Our target is the BppU N-terminal domain-containing protein of an uncultured Caudovirales phage: MSLNFSHIKADTFDQVNFELKINDVAKNLTGAIIRMQLRTNADNVTPALSLTSVGSAGITITSPTAGLFRINTQIIDIPVYDYEYDIEIKFADNTVKTYVQGIFSITQEITR

And here is our starting binder, an antibody Fv: VH: QVQLQQSGAEVMKPGASVKISCKGTGYTFTYYNIEWVKQRPGHGLERIGEINPKSGVANYNEKFRGKATFTADKSSKTAYMQLSSLTSEDSAVYYCARASHYFGWMGYWGQGTSVTVSS VL: DVLMTQTPLSLPVSLGDQASISCRSSQSLENRFGINKLEWYLQKPGQSPKLLIYKASNRASGVPDRFSGSGSGTDFTLKISRVEAEDLGVYYCFQTQHKTATFGGGTKLEIK

Folding the sequences together gives this model.
């Protein structure tokens, strides 16, 4: 799934809810770990932003058996740029899949 | 009127260190990374790396790891590059640059700082 | 590392001519979203480089429409429809798709 975001630097990013289904059947997220990273280029050793479902650090699995998770409401205050991102899910059986990817654009506010 | 103003030319002896400054004006300094680029005569342009001036996190081209060190001072709106253990290979013009606010990697450039390493 | 090859090394022209400059990469510069991570820069004599083209074909702000970028994958072209004296200098392509973001060797555009 390709999904692009546009967000004003240092504004509150409103939560985004996801439902994961395979052939209209909810994918069980029990024991899964979800990660999302934003990067500018391949030279970045550290991503510009790193979110994880571990400890609900920017991502929360809201109903594992229903395949529900979200990107949490949070302040996003990284440099102005068009970042590449994906959302990776590591399942309890150690299967790793990327389900969501796209461009995450950070822009500067006009009103000051 | 984004401007990147670099420090003046430097003449250095082998083995010394030099620190080049890049002051950013006309924009919010902490909002954009600062890129550093080397240009030797006859060798074209070579990207050294970048710094996030808010966090201080730097990323280096592996070729320059241990040679170049980036810092930034938010209060003076100035980024710095230090080159250590200078040799004749370090004689070049060095540029700082900032990303364009709509696109691109290096939309705004400083005027360049010439470093000459001679005995 | 990605090898970036520009041709020709030197391109003598008369004012008003069309000019065509080639940049070839050893690996595809197209990301998984179909975006070609290639830029063109002009360095006029005694000046700093200036961004002309980003994402292979988009003109930067203030760049005249006589400049056009095209190509995809490994083969890219910068065209100048009618060369003016202010267009003289060295043109560099630059890739940001692969680790160690890399400039091409340059193409000098000069008067015959």
């Amino acid at each position: 799934m390709s999904l692009n975001f546009s967000h004003i630097k240092a504004d509150t990013f409103d939560q985004v809810n996801f439902e994961l289904k395979i052939n209209d059947v909810a994918k069980n997220l029990t024991g899964a770990i979800i990660r999302m990273q934003l990067r500018t280029n391949a030279d970045n050793v550290t991503p510009a932003l790193s979110l994880t479902s571990v400890g609900s650090a920017g991502i929360t699995i809201t109903s594992p058996t229903a395949g529900l998770f979200r990107i949490n409401t949070q302040i996003i205050d990284i440099p102005v740029y068009d970042y590449e991102y994906d959302i990776e899910i590591k399942f309890a059986d150690n299967t790793v899949k990327t389900y969501v990817q796209g461009i995450f654009s950070i822009t500067q506010e006009i009103t000051r | 009127q984004v401007q990147l103003q670099q420090s003046g030319a430097e003449v250095m002896k082998p083995g010394a260190s030099v620190k080049i400054s890049c002051k950013g004006t006309g924009y919010t300094f902490t909002y954009y990374n600062i890129e550093w680029v080397k240009q030797r005569p006859g060798h074209g342009l070579e990207r050294i790396g970048e710094i996030n001036p808010k966090s201080g996190v730097a990323n280096y081209n592996e070729k320059f790891r241990g040679k170049a060190t980036f810092t930034a001072d938010k209060s003076s709106k100035t980024a710095y590059m230090q080159l250590s253990s200078l040799t004749s290979e370090d004689s070049a013009v060095y540029y700082c640059a900032r990303a364009s606010h709509y696109f691109g990697w290096m939309g705004y450039w400083g005027q360049g700082t010439s470093v000459t390493v001679s005995s | 590392d990605v090898l970036m090859t520009q041709t020709p090394l030197s391109l003598p022209v008369s004012l008003g001519d069309q000019a065509s400059i080639s940049c070839r990469s050893s690996q595809s510069l197209e990301n998984r979203f179909g975006i070609n991570k290639l830029e063109w820069y002009l360095q006029k004599p005694g000046q700093s480089p200036k961004l002309l083209i980003y994402k292979a074909s988009n003109r930067a702000s203030g760049v005249p429409d006589r400049f056009s970028g095209s190509g995809s994958g490994t083969d890219f072209t910068l065209k100048i429809s009618r060369v003016e004296a202010e267009d003289l200098g060295v043109y560099y392509c630059f890739q940001t798709q692969h680790k160690t973001a890399t400039f091409g060797g340059g193409t000098k555009l000069e008067i015959k």

The site combines strands and loops. Target residues P79, V80 and Y81 offer nonpolar surface, D77, D82, E84 and D86 supply negative charge, and the stretches from T40 to V45 and Q101 to E109 also take part.

I mark the antibody's heavy and light chains with H: and L:, leave target residues unprefixed, and number each chain sequentially. Each variant is compared with the parent sequence, the leading design at that moment. All structures and binding changes here are computed by a model, not measured.

## Variant 1: H:Y102D

We begin in CDR-H3 with H:Y102D, which is predicted to improve binding. The tyrosine only grazes D82, and the aspartate makes no lasting contact. Next door, however, H:F103 now settles against V80 and Y81, while L:N31 fits closer to E84. Removing the ring may let the loop seat better. We keep the mutation.

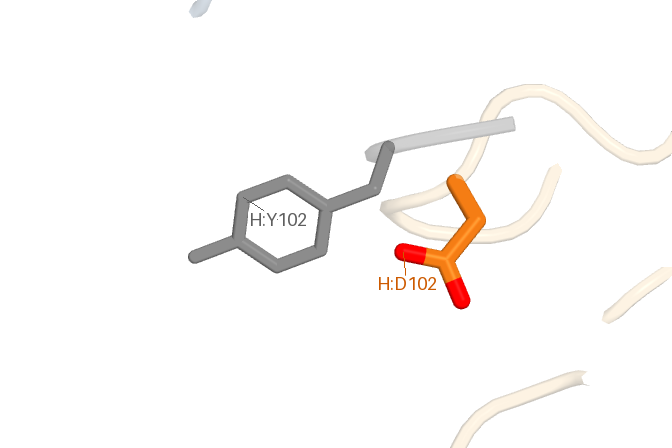
H:Y102D, with the old side chain gray and the new one orange; target residues, blue in close-ups, are too distant to appear. Dashes in these pictures mark polar contacts in a single prediction; the text follows the consensus of the predictions, so the two can differ.

## Variant 2: H:N33R

In CDR-H1, H:N33R is predicted to improve binding. Both side chains lie against P79. Elsewhere H:W105 gains contact with T40, but hydrogen bonds to Y81, T40 and N41 disappear, so the contacts offer no clear explanation. The arginine joins the parent sequence.

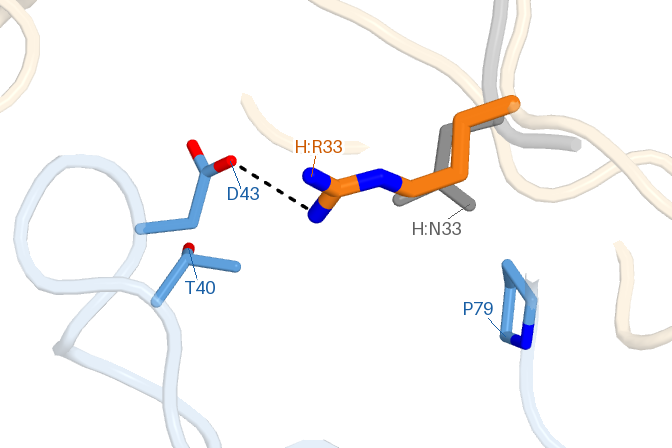
H:N33R beside target residues T40, D43 and P79.

## Variant 3: H:W105Y/L:F33R

Together, H:W105Y/L:F33R are predicted to impair binding severely. In CDR-H3, tyrosine loses the tryptophan's hold on T40 and Y81. In CDR-L1, arginine trades the phenylalanine's spread across E84, Q101, G102 and I103 for a hydrogen bond to T98. The pose shifts, and L:N31 lets go of E84. Lost packing is a plausible cause, though we cannot divide the blame here. We keep neither mutation.

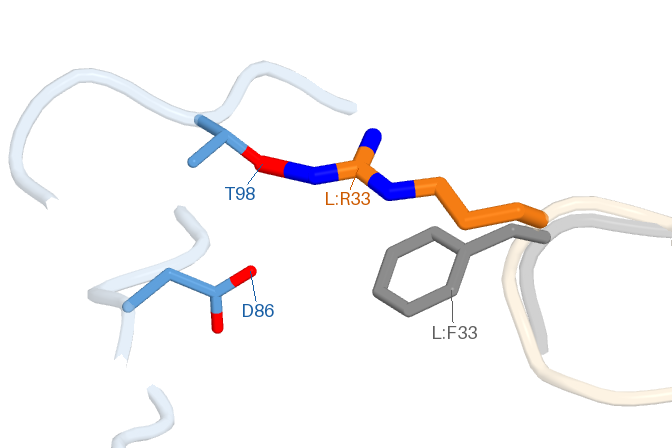
L:F33R near D86 and T98, with the old binder laid onto the new pose.

## Variant 4: L:N31I

The CDR-L1 mutation L:N31I is predicted to impair binding greatly. Asparagine hydrogen-bonds to E84, which an isoleucine side chain cannot do, and the replacement merely brushes E84 and I103. Neighbouring L:R32 also loses its salt bridge to D86 and hydrogen bond to Q101, suggesting that the asparagine helps position the loop. The parent sequence stands.

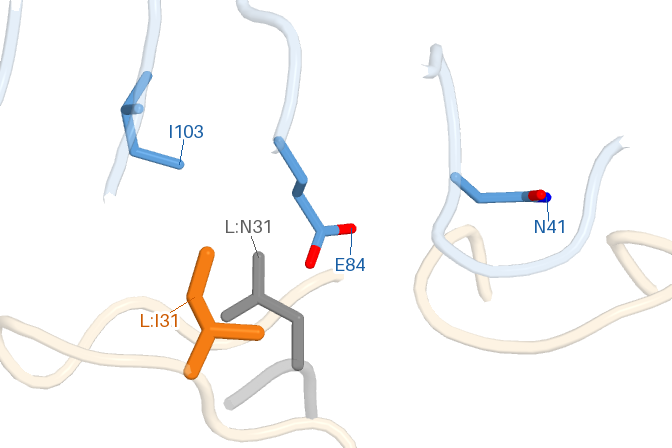
L:N31I with target residues N41, E84 and I103.

## Variant 5: H:R33N/L:N31D

For H:R33N/L:N31D, the prediction is sharply impaired binding. In the parent sequence these positions meet P79 and E84, but the variant has no reliable pose from which to read contacts. It undoes an earlier gain and replaces a hydrogen-bond donor with an acid that E84 would probably repel. We discard the pair.

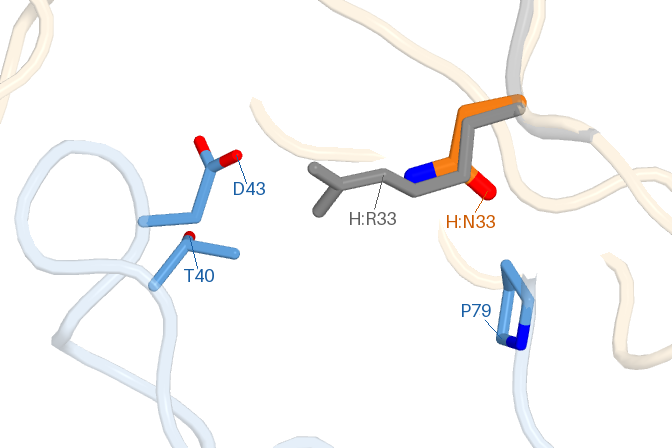
H:R33N near T40, D43 and P79, with the variant laid onto the parent's pose.

## Variant 6: H:T28Y

H:T28Y, in CDR-H1, leaves predicted binding about the same. Threonine hardly reaches R112, whereas the larger tyrosine rests against it. Extra contact with the last residue of the target sequence apparently adds little, and we stay with threonine.

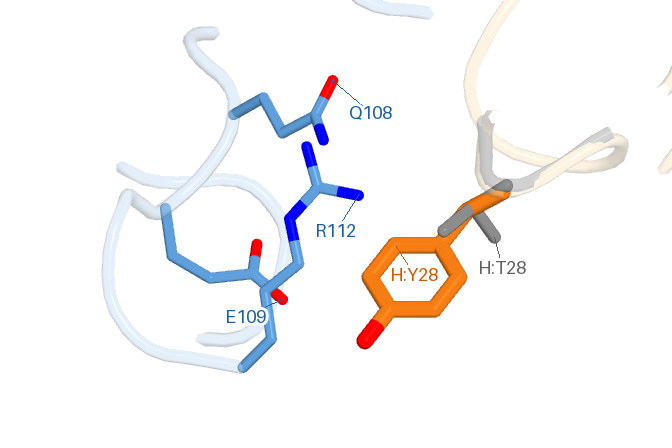
H:T28Y alongside Q108, E109 and R112.

## Variant 7: H:Y31I/L:R32K

Next comes H:Y31I/L:R32K, which is predicted to impair binding. In CDR-H1, isoleucine preserves the backbone hydrogen bond with V80 and contact with K9 and Q108, but loses the tyrosine's packing against V80 and E109 and its hydrogen bond to E109. In CDR-L1, lysine still bonds to Q101 but drops the salt bridge to D86, so positive charge alone seems insufficient for that bridge. Either loss could matter, and neither mutation stays.

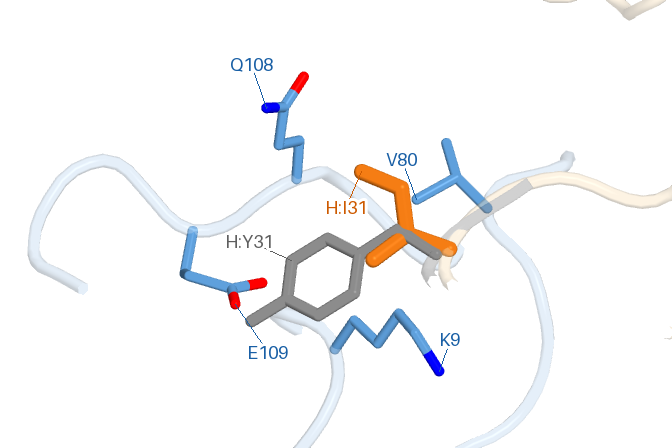
H:Y31I among K9, V80, Q108 and E109.

## Variant 8: H:R33N/L:N31E

H:R33N/L:N31E is predicted to impair binding heavily. No trustworthy pose emerges, so the fate of the P79 and E84 contacts is unknown. Glutamate, like aspartate, would bring negative charge toward E84, although both acids come paired with the heavy-chain reversion. We set this variant aside.

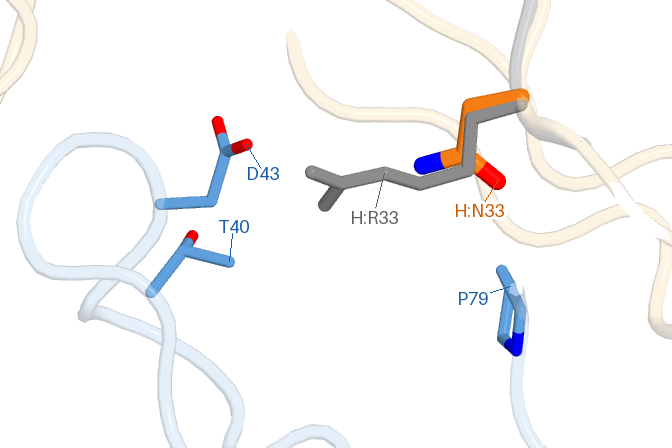
H:R33N overlaid on the parent's pose, with T40, D43 and P79.

## Variant 9: H:W105R

With H:W105R, predicted binding is essentially unchanged. Arginine gives up T40 but still leans on Y81, and H:R33 picks up Y83. A long side chain can apparently stand in for the ring, perhaps because it keeps the Y81 contact that tyrosine loses in variant 3. The parent sequence retains tryptophan.

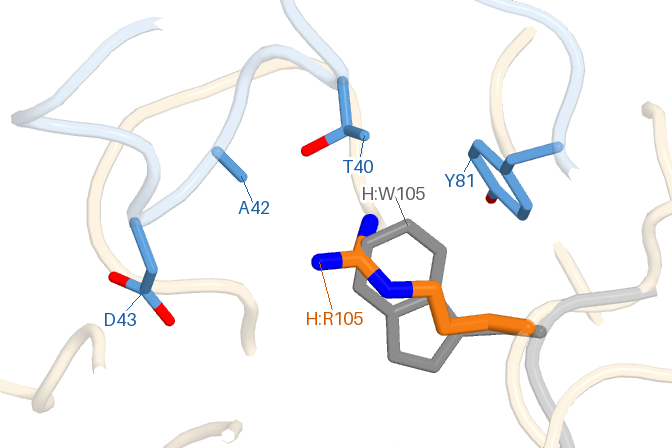
H:W105R with T40, A42, D43 and Y81.

## Variant 10: H:K54L/H:W105G

The pair H:K54L/H:W105G is predicted to impair binding. Leucine in CDR-H2 cannot form the lysine's salt bridge to D77, and glycine has no side chain to offer T40 or Y81. New hydrogen bonds from H:N59 to the backbone of V45 and T46 do not appear to compensate. Both mutations may contribute, and we drop both.

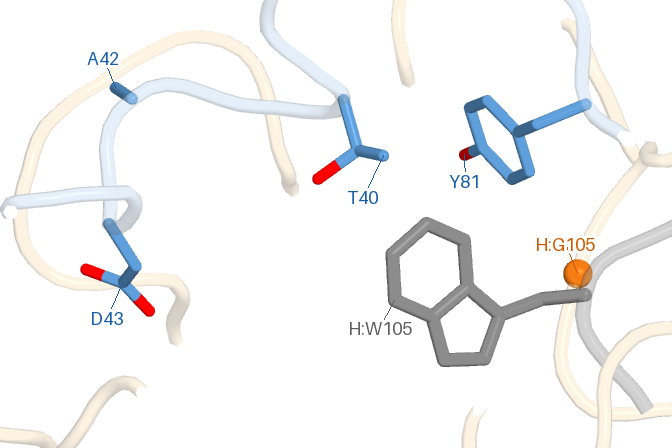
H:W105G near T40, A42, D43 and Y81.

## Variant 11: H:T30I/H:F103M

Now take H:T30I/H:F103M, where the model predicts impaired binding. In CDR-H1, threonine and isoleucine both just skim K9. In CDR-H3, methionine keeps V80, Y81 and D82 and adds a backbone hydrogen bond to Y81, but loses S105. A rigid ring may suit this patch better than a flexible chain, though H:T30I could carry its own cost. Neither goes forward.

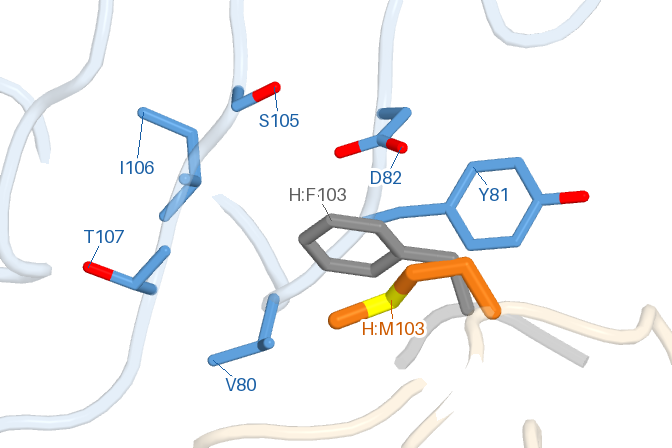
H:F103M with V80, Y81, D82 and S105 to T107.

## Variant 12: H:A99L/L:Q97N

Combining H:A99L/L:Q97N is predicted to improve binding. In CDR-H3, alanine has no stable partner, while leucine reaches V80 and Y81. In CDR-L3, the shorter asparagine gives up the glutamine's hydrogen bond to N41. Elsewhere, H:T28 bonds to Q108 and H:W105 to Y81. Covering more nonpolar surface is an appealing explanation, but leucine is not tested alone. Both mutations enter the parent sequence.

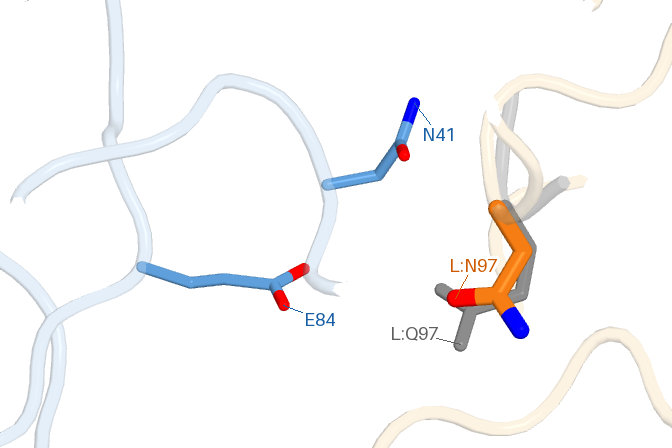
L:Q97N beside N41 and E84.

## Variant 13: H:N59D/L:A101P

H:N59D/L:A101P, in CDR-H2 and CDR-L3, is predicted to improve binding. Neither position consistently touches the target before or after, and H:W105 simply exchanges its Y81 hydrogen bond for contact with T40. Proline might stiffen its loop, but the contacts do not explain the gain. We carry both forward.

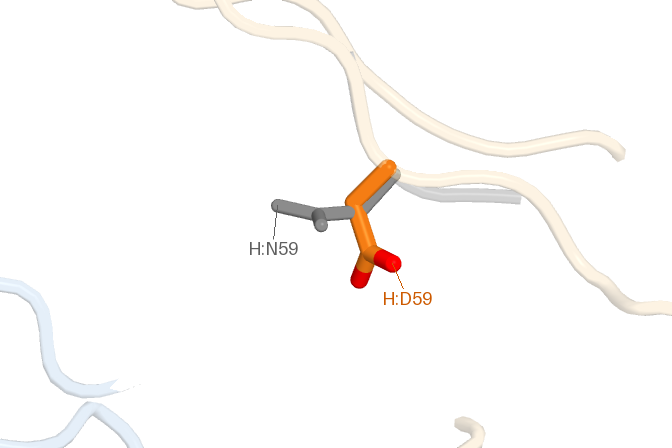
H:N59D, with no target residue near enough to draw.

## Variant 14: H:F103I/L:F33Q

Replacing two phenylalanines, H:F103I/L:F33Q is predicted to impair binding. Isoleucine holds Y81 and D82 but loses V80; glutamine holds G102 and I103 but loses E84 and Q101. Each covers less of the target than the flat ring it replaces, which probably accounts for the joint result. The phenylalanines stay.

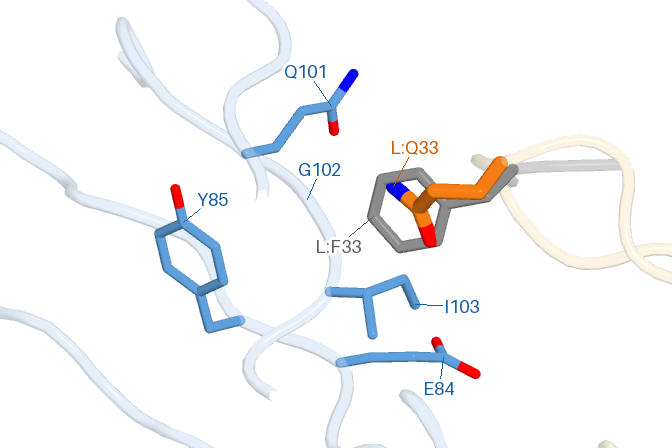
L:F33Q with E84, Y85 and Q101 to I103.

## Variant 15: H:Y32F/H:F103L

The mutations H:Y32F/H:F103L are predicted to impair binding. In CDR-H1, phenylalanine still meets V80 but lacks the hydroxyl for bonding to Q108. In CDR-H3, leucine retains only D82, losing V80 and Y81. This fits a preference for H:F103, although each of its replacements comes with a second mutation. We keep the parent sequence.

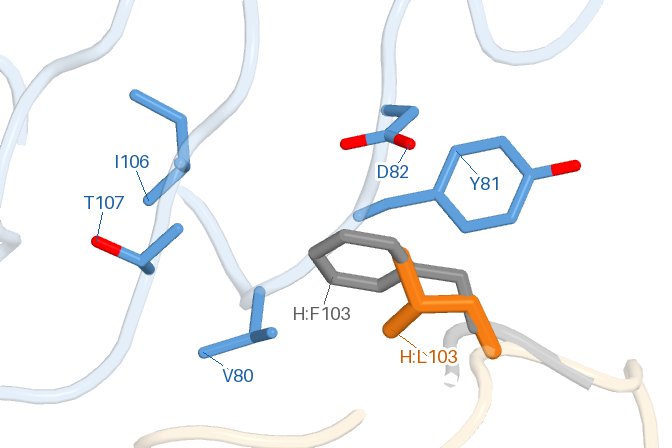
H:F103L near V80, Y81, D82, I106 and T107.

## Variant 16: H:R33N

On its own, H:R33N makes little difference to predicted binding. Asparagine keeps P79 but loses the arginine's packing and hydrogen bond with Y83, while H:N52 leaves P79 and H:K54 draws against D77. The arginine's earlier advantage may therefore depend on the surrounding sequence. The result also points toward the light-chain acids in variants 5 and 8, though their parent sequence differs. We retain arginine.

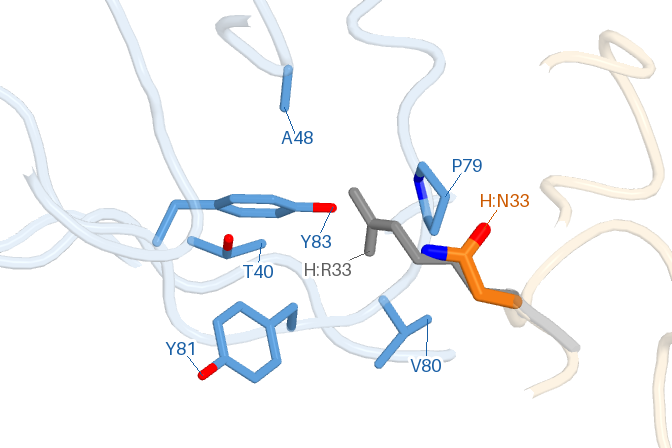
H:R33N with nearby target residues, including P79, Y81 and Y83.

## What the target wants

Our best design is variant 13, carrying H:N33R/H:N59D/H:A99L/H:Y102D/L:Q97N/L:A101P. It has a confidently modelled interface and is predicted to bind far better than the start: VH: QVQLQQSGAEVMKPGASVKISCKGTGYTFTYYRIEWVKQRPGHGLERIGEINPKSGVADYNEKFRGKATFTADKSSKTAYMQLSSLTSEDSAVYYCARLSHDFGWMGYWGQGTSVTVSS VL: DVLMTQTPLSLPVSLGDQASISCRSSQSLENRFGINKLEWYLQKPGQSPKLLIYKASNRASGVPDRFSGSGSGTDFTLKISRVEAEDLGVYYCFQTNHKTPTFGGGTKLEIK

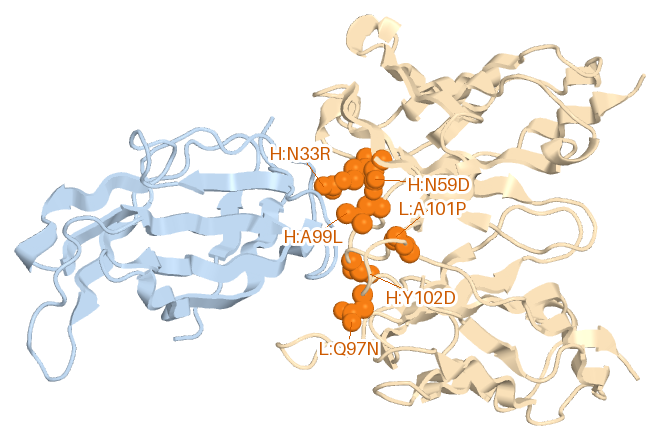
The final complex, with the target pale blue, the binder pale orange and the mutated side chains as orange spheres.

So what do the predictions favor? Around V80 and Y81, they favor hydrophobic cover from an aromatic H:F103, from H:L99, and from a large side chain at H:105, either tryptophan or arginine. Beside these, at H:102, aspartate is preferred to tyrosine. The tyrosines H:Y31 and H:Y32 combine packing with hydrogen bonds to E109 and Q108, and the ring of L:F33 covers Q101 to I103.

At the target's acids, they favor donors and positive charges: L:N31 and L:K37 at E84, L:R32 at D86, H:K54 at D77 and L:K55 at D82. The clearest evidence is for the neutral amide of L:N31, while the others rest on paired mutations or modelled contacts alone.

They argue against isoleucine or an acid at L:31, against combinations that strip away those rings or salt bridges, and against assuming that one more contact at the edge makes a better binder.